# Changing a minibinder against SecB, step by step

The target is the protein-export protein SecB from Alphaproteobacteria.

Target sequence: MSDTPTPPDANPQGGAPQDQPSLTVLAQYLKDLSFENPRAPGVYQSNAQPKIDVNVDVQGRALNTNQYEVELSVSARANRDNEEAMFVVEASYAGVFEITGVPREQLEMVMLVECPRLLFPFMRQIVADATRNGNFPPLMLEPIDFMSIYVANAQRRNAEGAQNGAAQNAAPEGQA

Starting binder: NDDDDDLHLEFSLKIHIKIDGNKIAMEHSQSSRWGSGPEDYYESEPLEFEYDKGESMAEALMKALRKDLAERARRQ

This is the structural model for those sequences.
Amino acid sequence: MSDTPTPPDANPQGGAPQDQPSLTVLAQYLKDLSFENPRAPGVYQSNAQPKIDVNVDVQGRALNTNQYEVELSVSARANRDNEEAMFVVEASYAGVFEITGVPREQLEMVMLVECPRLLFPFMRQIVADATRNGNFPPLMLEPIDFMSIYVANAQRRNAEGAQNGAAQNAAPEGQA
Amino acid sequence: NDDDDDLHLEFSLKIHIKIDGNKIAMEHSQSSRWGSGPEDYYESEPLEFEYDKGESMAEALMKALRKDLAERARRQ
């Protein structure tokens, strides 16, 4: 009677959804670029050592099944004499990534470490080119070690969870 | 519960770095959420340090993080 026995709930061999992890860059794009050089040309006569304020923002979000956008934004401001901007450069550079065969708890690491690491060289070049075109020595952003930040945050969470778990209700492990 | 394995991760990692001569101040915060689940938020204490001439910012940051971890281990 039921001779279509291919039950979809049959446990697949191995139980894994894919045979190997995969990270593919489907697209990369500049989303925003601004450069301000408000004191040219007089600014080039100063030898004062600038103070530099850098903001780096990495944002990730799901787009579709196994597809995520990771956006790397950088804002760098170089100031002279603590009050006057020499230049301001802001850029946002993003990629769409397909990530498959990766367990859920490793997905966060891939998106916070590997994806921004892949995007960073392009952002570095964008910032360097903008500052070079502004007739400054190119601002070459040093690579950020995203893995070390991720590991340190994970170790801190584990230590705080152990002490906070003694002081608060045990969090359910439901969703993950 | 979820029909498709709910892999809708959203996150934000923000890093703020100030450089003044050989002095660096750094802090970061991270937020993440899976689907409609709870937000996991973390905010670092500010990390301040000086680095030697010739070090890159990445090298100086790694040295500061290692020092902080070593001091934490010593207190325990």

All structures and binding changes here were predicted by a computer model, not measured.

## Binder strand 2 and the target's helices

Step 1 was Gln30Lys + Leu69Ile. Binder Gln30, in strand 2, had hydrogen-bonded to target Glu108 and rested against Leu112, while binder Leu69, in helix 2, had only grazed target Gln155. Predicted binding was preserved, so the starting design remained the parent.

Lys30 formed a salt bridge with target Glu108 and kept the Leu112 contact, and Ile69 still grazed Gln155. However, the lysine sat near the positive charge of target Arg157, and binder Tyr42 lost its hydrogen bond to target Arg156. These costs may have offset the new charge pair.

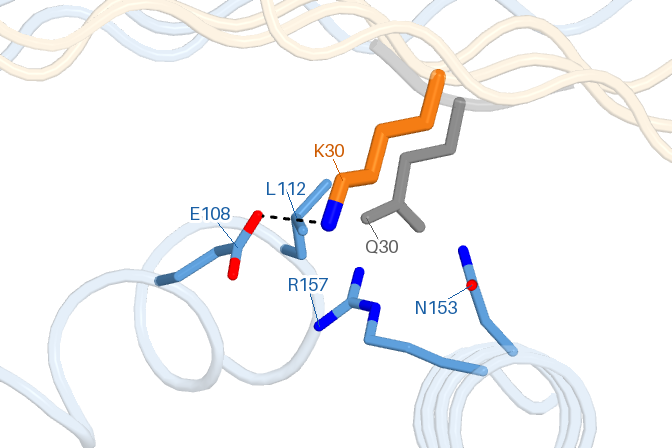
Gln30Lys with target Glu108, Leu112, Asn153 and Arg157, showing the old side chain in gray, the new one in orange and target residues in blue. These views use one predicted model apiece and draw its polar contacts as dashes; some don't hold up in repeat predictions, and the text doesn't count them.

Step 2 was Lys18Leu + His28Phe. Binder Lys18, in strand 1, had brushed target Ile52 and Asp53. Binder His28, in strand 2, had lain against target Ile149 and Asn153, hydrogen-bonding to the latter. The modelled complex appeared more stable than the parent's, and this variant became the new parent.

Leu18 settled against target Asp53, and Phe28 kept both neighbors without the hydrogen bond. Nearby contacts shuffled too, with binder Phe11 reaching target Leu107 and binder Leu9 leaving target Glu108. A nonpolar ring plausibly suited Ile149 better than histidine did, but neither change was tried alone, so the credit belongs to the pair.

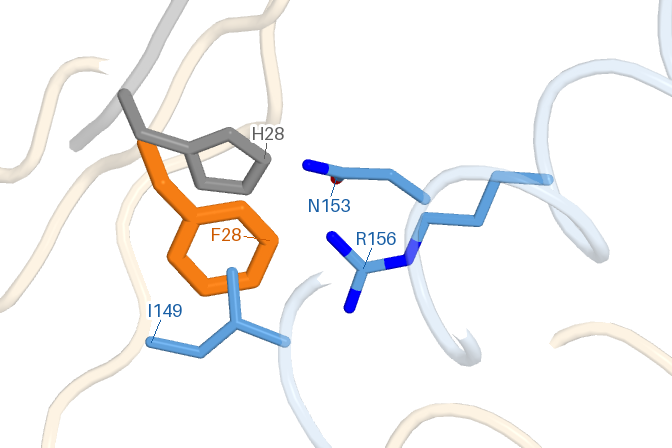
His28Phe with target Ile149, Asn153 and Arg156.

## The binder's N-terminal end and strand 1

Step 3 was Glu10Ser + Lys67Glu. Binder Glu10, in strand 1, had made only glancing contact with target Gly60, and binder Lys67, in helix 2, had no consistent partner. The predicted binding call was no change, and the parent stayed. Ser10 skimmed target Gly60 and Arg61, Glu67 found no partner, and binder Trp34 picked up target Glu108. Both changed positions were probably too peripheral to matter much.

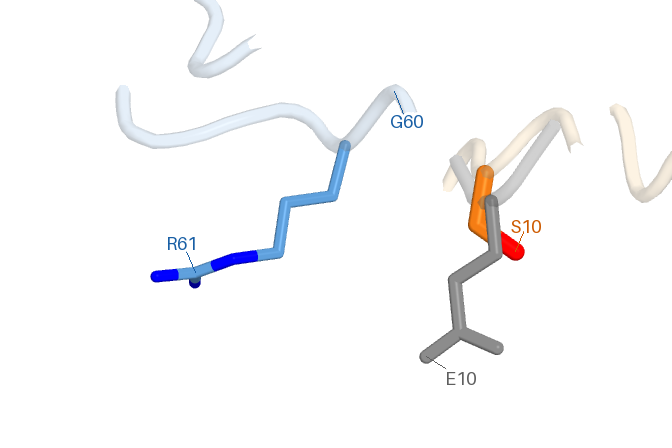
Glu10Ser with target Gly60 and Arg61.

Step 4 was Asp6Ala + Glu10Ser. In the parent, binder Asp6 in helix 1 had formed a salt bridge with target Arg104, and Glu10 had grazed target Gly60. The variant was affinity-neutral in the model and was not kept. Ala6 just reached target Ala62 and Tyr68, while Ser10 stayed near Gly60. Binder Leu7 gained target Thr65, and binder Leu9 lost its backbone hydrogen bond to target Ala62. This end of the binder seemed able to rearrange at little cost.

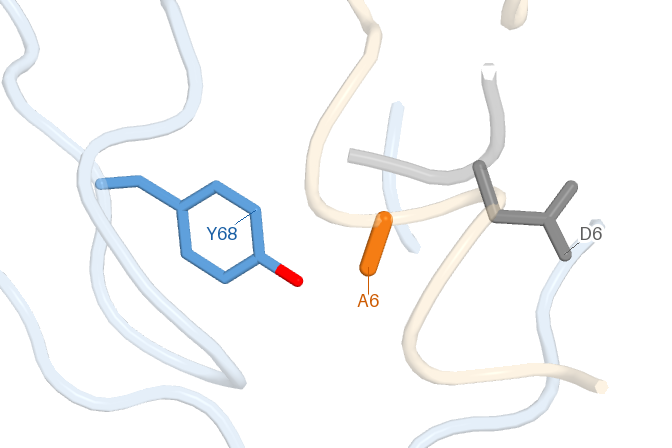
Asp6Ala with target Tyr68, the old binder laid onto the new pose.

Step 5 tried Glu10Ser alone, removing the binder glutamate that had brushed target Gly60. Modelled binding was preserved, and the parent stood. Ser10 lightly touched target Gly60 and Arg61. Binder Trp34 gained contacts with target Arg104 and Glu108, while binder Leu7 and Leu9 lost side-chain contacts with target Asn64 and Ala62, respectively. Neither the length nor the charge of Glu10 appeared necessary.

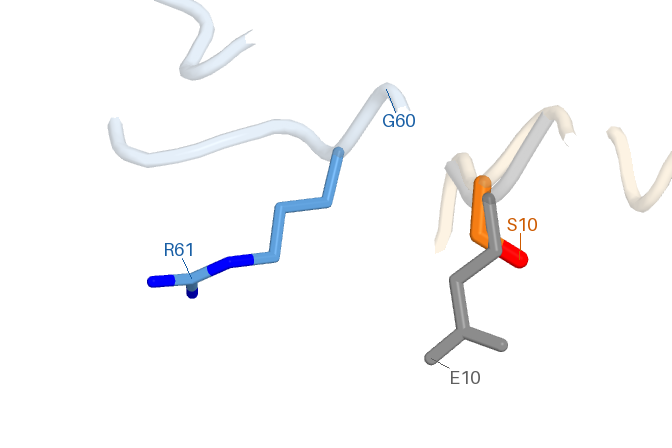
Glu10Ser with target Gly60 and Arg61.

Step 6 was Ile17Phe. Binder Ile17, in strand 1, had paired with target Val54 through the backbone. The predicted complex appeared as stable as the parent's, so the change was dropped. Phe17 kept that pairing and laid its ring against target Val54 and Ile144. Meanwhile, binder Ile15 lost Ile144 and binder Met62 lost target Ser148. The larger side chain may simply have taken over hydrophobic surface that a neighbor had already covered.

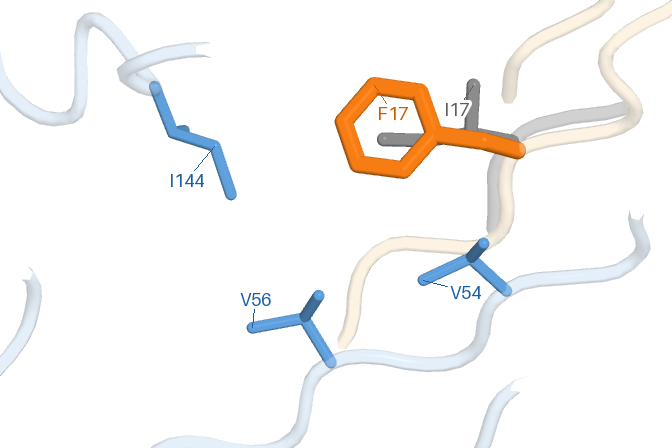
Ile17Phe with target Val54, Val56 and Ile144.

## The rim of the interface

Step 7 was Met26Val + Lys67Glu. Neither binder Met26, in strand 2, nor Lys67 had a lasting contact with the target. The computed binding call was no change, and both were left behind. The replacements made no lasting contacts either. Valine generally suits a strand and glutamate a helix, but any benefit to the fold did not show at the interface.

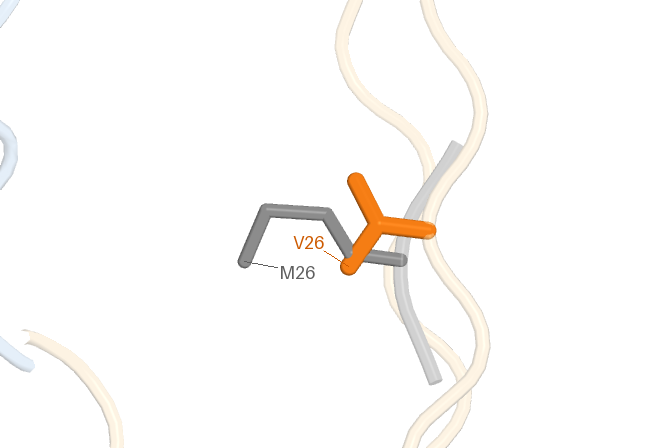
Met26Val, with no target residue close enough to be drawn.

Step 8 isolated Asp6Ala, at the binder residue that had been salt-bridged to target Arg104. The change was predicted to be affinity-neutral, and the parent was retained. Ala6 had no regular partner, and farther away binder Ile19 lost its side-chain contact with target Ile52. Together with step 4, this suggested the salt bridge was dispensable, as charge pairs exposed to water often are.

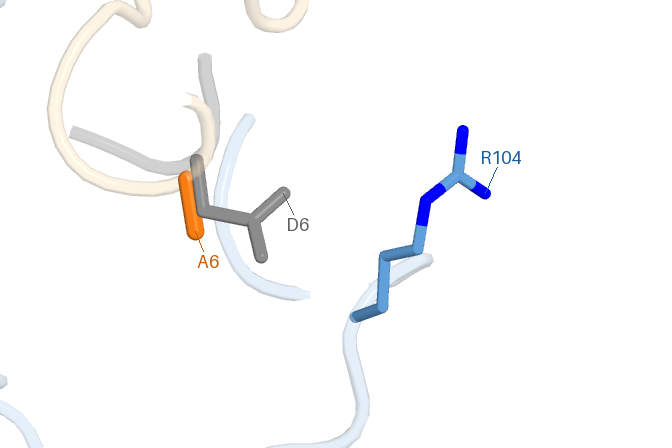
Asp6Ala with target Arg104.

Step 9 isolated Lys67Glu, at a binder helix 2 position without a stable target contact. Binding was expected to be preserved, and the change was not adopted. Glu67 also stayed clear of the target, which probably explained why reversing this charge made no appreciable difference alone or in either combination.

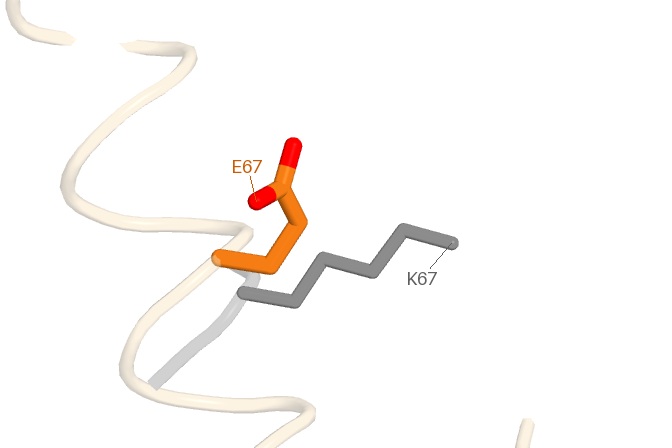
Lys67Glu, with no target residue close enough to be drawn.

Step 10 was Glu10Asp + Ser12Ala, both in binder strand 1. Glu10 had skimmed target Gly60, and Ser12 had hydrogen-bonded to target Gln59. The modelled complex appeared as stable as the parent's, which stayed in place.

Asp10 brushed target Gly60 and Arg61. Ala12, lacking a hydroxyl, made only faint contact with target Val58, Gln59 and Leu112. Binder Leu9 also lost its backbone bond to target Ala62, and binder Ile19 its side-chain contact with target Ile52. The remaining strand pairing was presumably enough to absorb these losses.

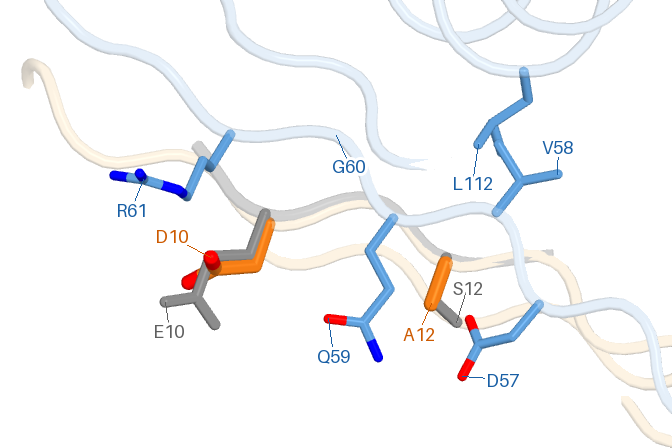
Ser12Ala and Glu10Asp with target Asp57, Val58, Gln59, Gly60, Arg61 and Leu112.

## The binder's loop, helix 2 and sheet

Step 11 was Gly37Arg. Binder Gly37 sat in the loop after strand 2, with no persistent target contact. The predicted binding call was a large gain, and this variant became the parent.

Arg37 had no persistent contact either, and the differences lay along binder strand 1. There, Leu13 gained side-chain contact with target Val58 and Ile15 with target Val56, while Lys14 went from leaning on target Asp57 to forming a salt bridge with it. Binder Leu9 lost side-chain contact with target Ala62, and binder Ile15 with target Phe146. Replacing a flexible glycine may have restrained the loop and helped seat the sheet, but the contacts did not explain so large an effect.

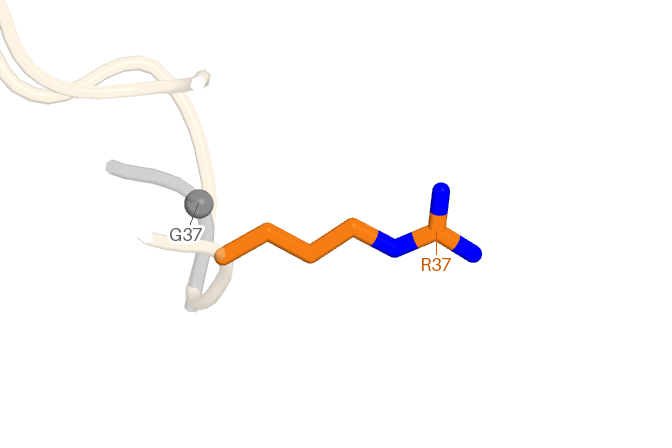
Gly37Arg, with no target residue close enough to be drawn.

Step 12 was Arg72Lys. Binder Arg72, in helix 2, had formed a salt bridge with target Glu160 and a hydrogen bond involving the backbone with target Gln163, while lying near the like-charged target Arg156. The change was computed to be affinity-neutral and was not carried forward. Lys72 lost both favorable interactions and remained near Arg156, suggesting that these polar contacts at the helix end contributed little.

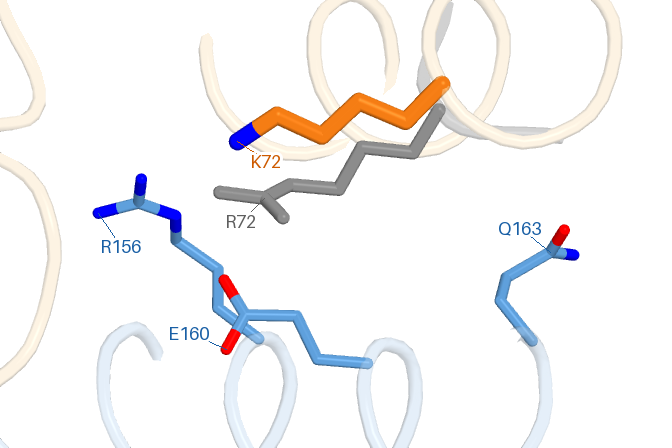
Arg72Lys with target Arg156, Glu160 and Gln163.

Step 13 was Ile15Leu. Binder Ile15 had paired its backbone with target Val56 and nestled among target Val56, Ile144 and Ile149. Predicted binding was preserved, so isoleucine stayed. Leu15 reproduced all of those contacts, although binder Met57 lost target Ile144 and binder Arg72 lost its bond to target Gln163. This hydrophobic patch seemed to accept either branching pattern in a side chain of that size.

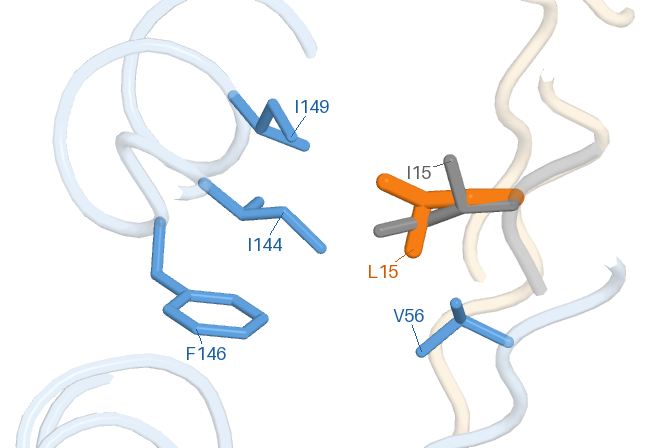
Ile15Leu with target Val56, Ile144, Phe146 and Ile149.

Step 14 was Ser31Thr. Binder Ser31, in strand 2, had only just reached target Glu108. In the model, the complex appeared as stable as the parent's, and serine was kept. Thr31 made no consistent contact. Side chains alternate faces along a strand, so this one probably pointed away from the surface engaged by binder Gln30 and Ser32.

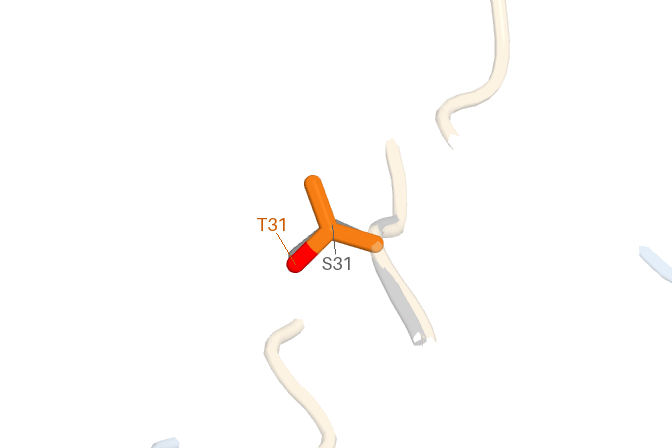
Ser31Thr, with no target residue close enough to be drawn.

Step 15 was Leu47Glu. Binder Leu47, in strand 4, had rested against target Arg156. The predicted binding call was no change, and the parent stood. Glu47 kept that contact and added a salt bridge to Arg156, but binder Leu65 came away from the same arginine, and binder Arg72 lost its bond to target Gln163. A charge pair may have been traded for nonpolar contact of similar worth.

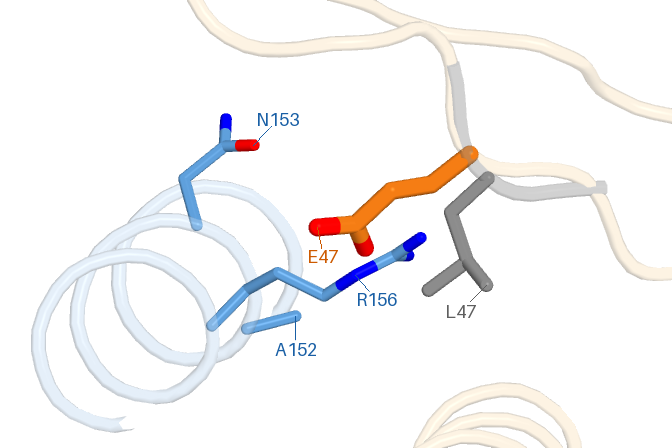
Leu47Glu with target Ala152, Asn153 and Arg156.

## What SecB wants from a binder

The best design was the step 11 variant, carrying Lys18Leu + His28Phe + Gly37Arg. Its predicted binding was far better than that of the start, with a confidently modelled interface.

Final binder: NDDDDDLHLEFSLKIHILIDGNKIAMEFSQSSRWGSRPEDYYESEPLEFEYDKGESMAEALMKALRKDLAERARRQ

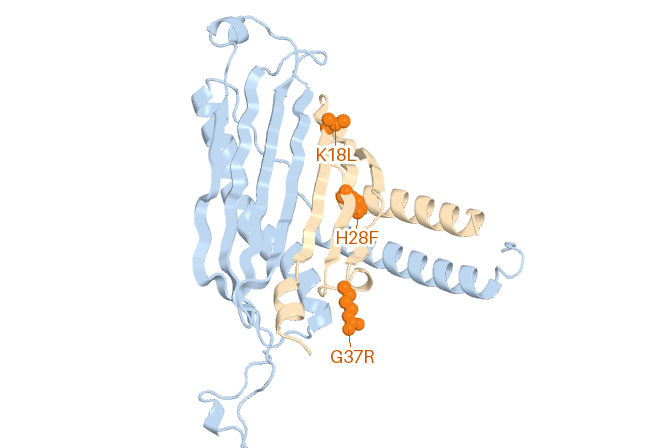
The whole final complex, with the target in pale blue, the binder in pale orange and side chains that differ from the start as orange spheres.

The predictions favored a binder strand, residues 9 to 19, paired backbone to backbone with the target from Ala62 to Ile52. Nonpolar side chains lined it: binder Phe11 against target Leu107, Met111 and Leu112, and binder Leu13 and Ile15 against the patch formed by target Val56, Val58, Ile144, Phe146 and Ile149. On the other face, binder Lys14 and Asp20 complemented target Asp57 and Lys51.

Along the target's helices, the modelled interface used aromatic binder residues, with Phe28 against Ile149 and Asn153, and Trp34 against Arg104 and Glu108. Polar Gln30 and Ser32 of the binder bonded to target Glu108. Binder Met57, Leu61 and Leu65 covered the target from Ile144 to Arg156, and binder Asp68 paired with Arg156.

The predictions also favored Leu18 and Phe28 as a pair, and arginine over glycine at binder position 37. No step was clearly harmful, so the things to avoid were mainly unproductive moves: adding salt bridges at binder positions 30 or 47, adding bulk at 17, and making the substitutions tried at peripheral positions 6, 10, 26, 31 and 67.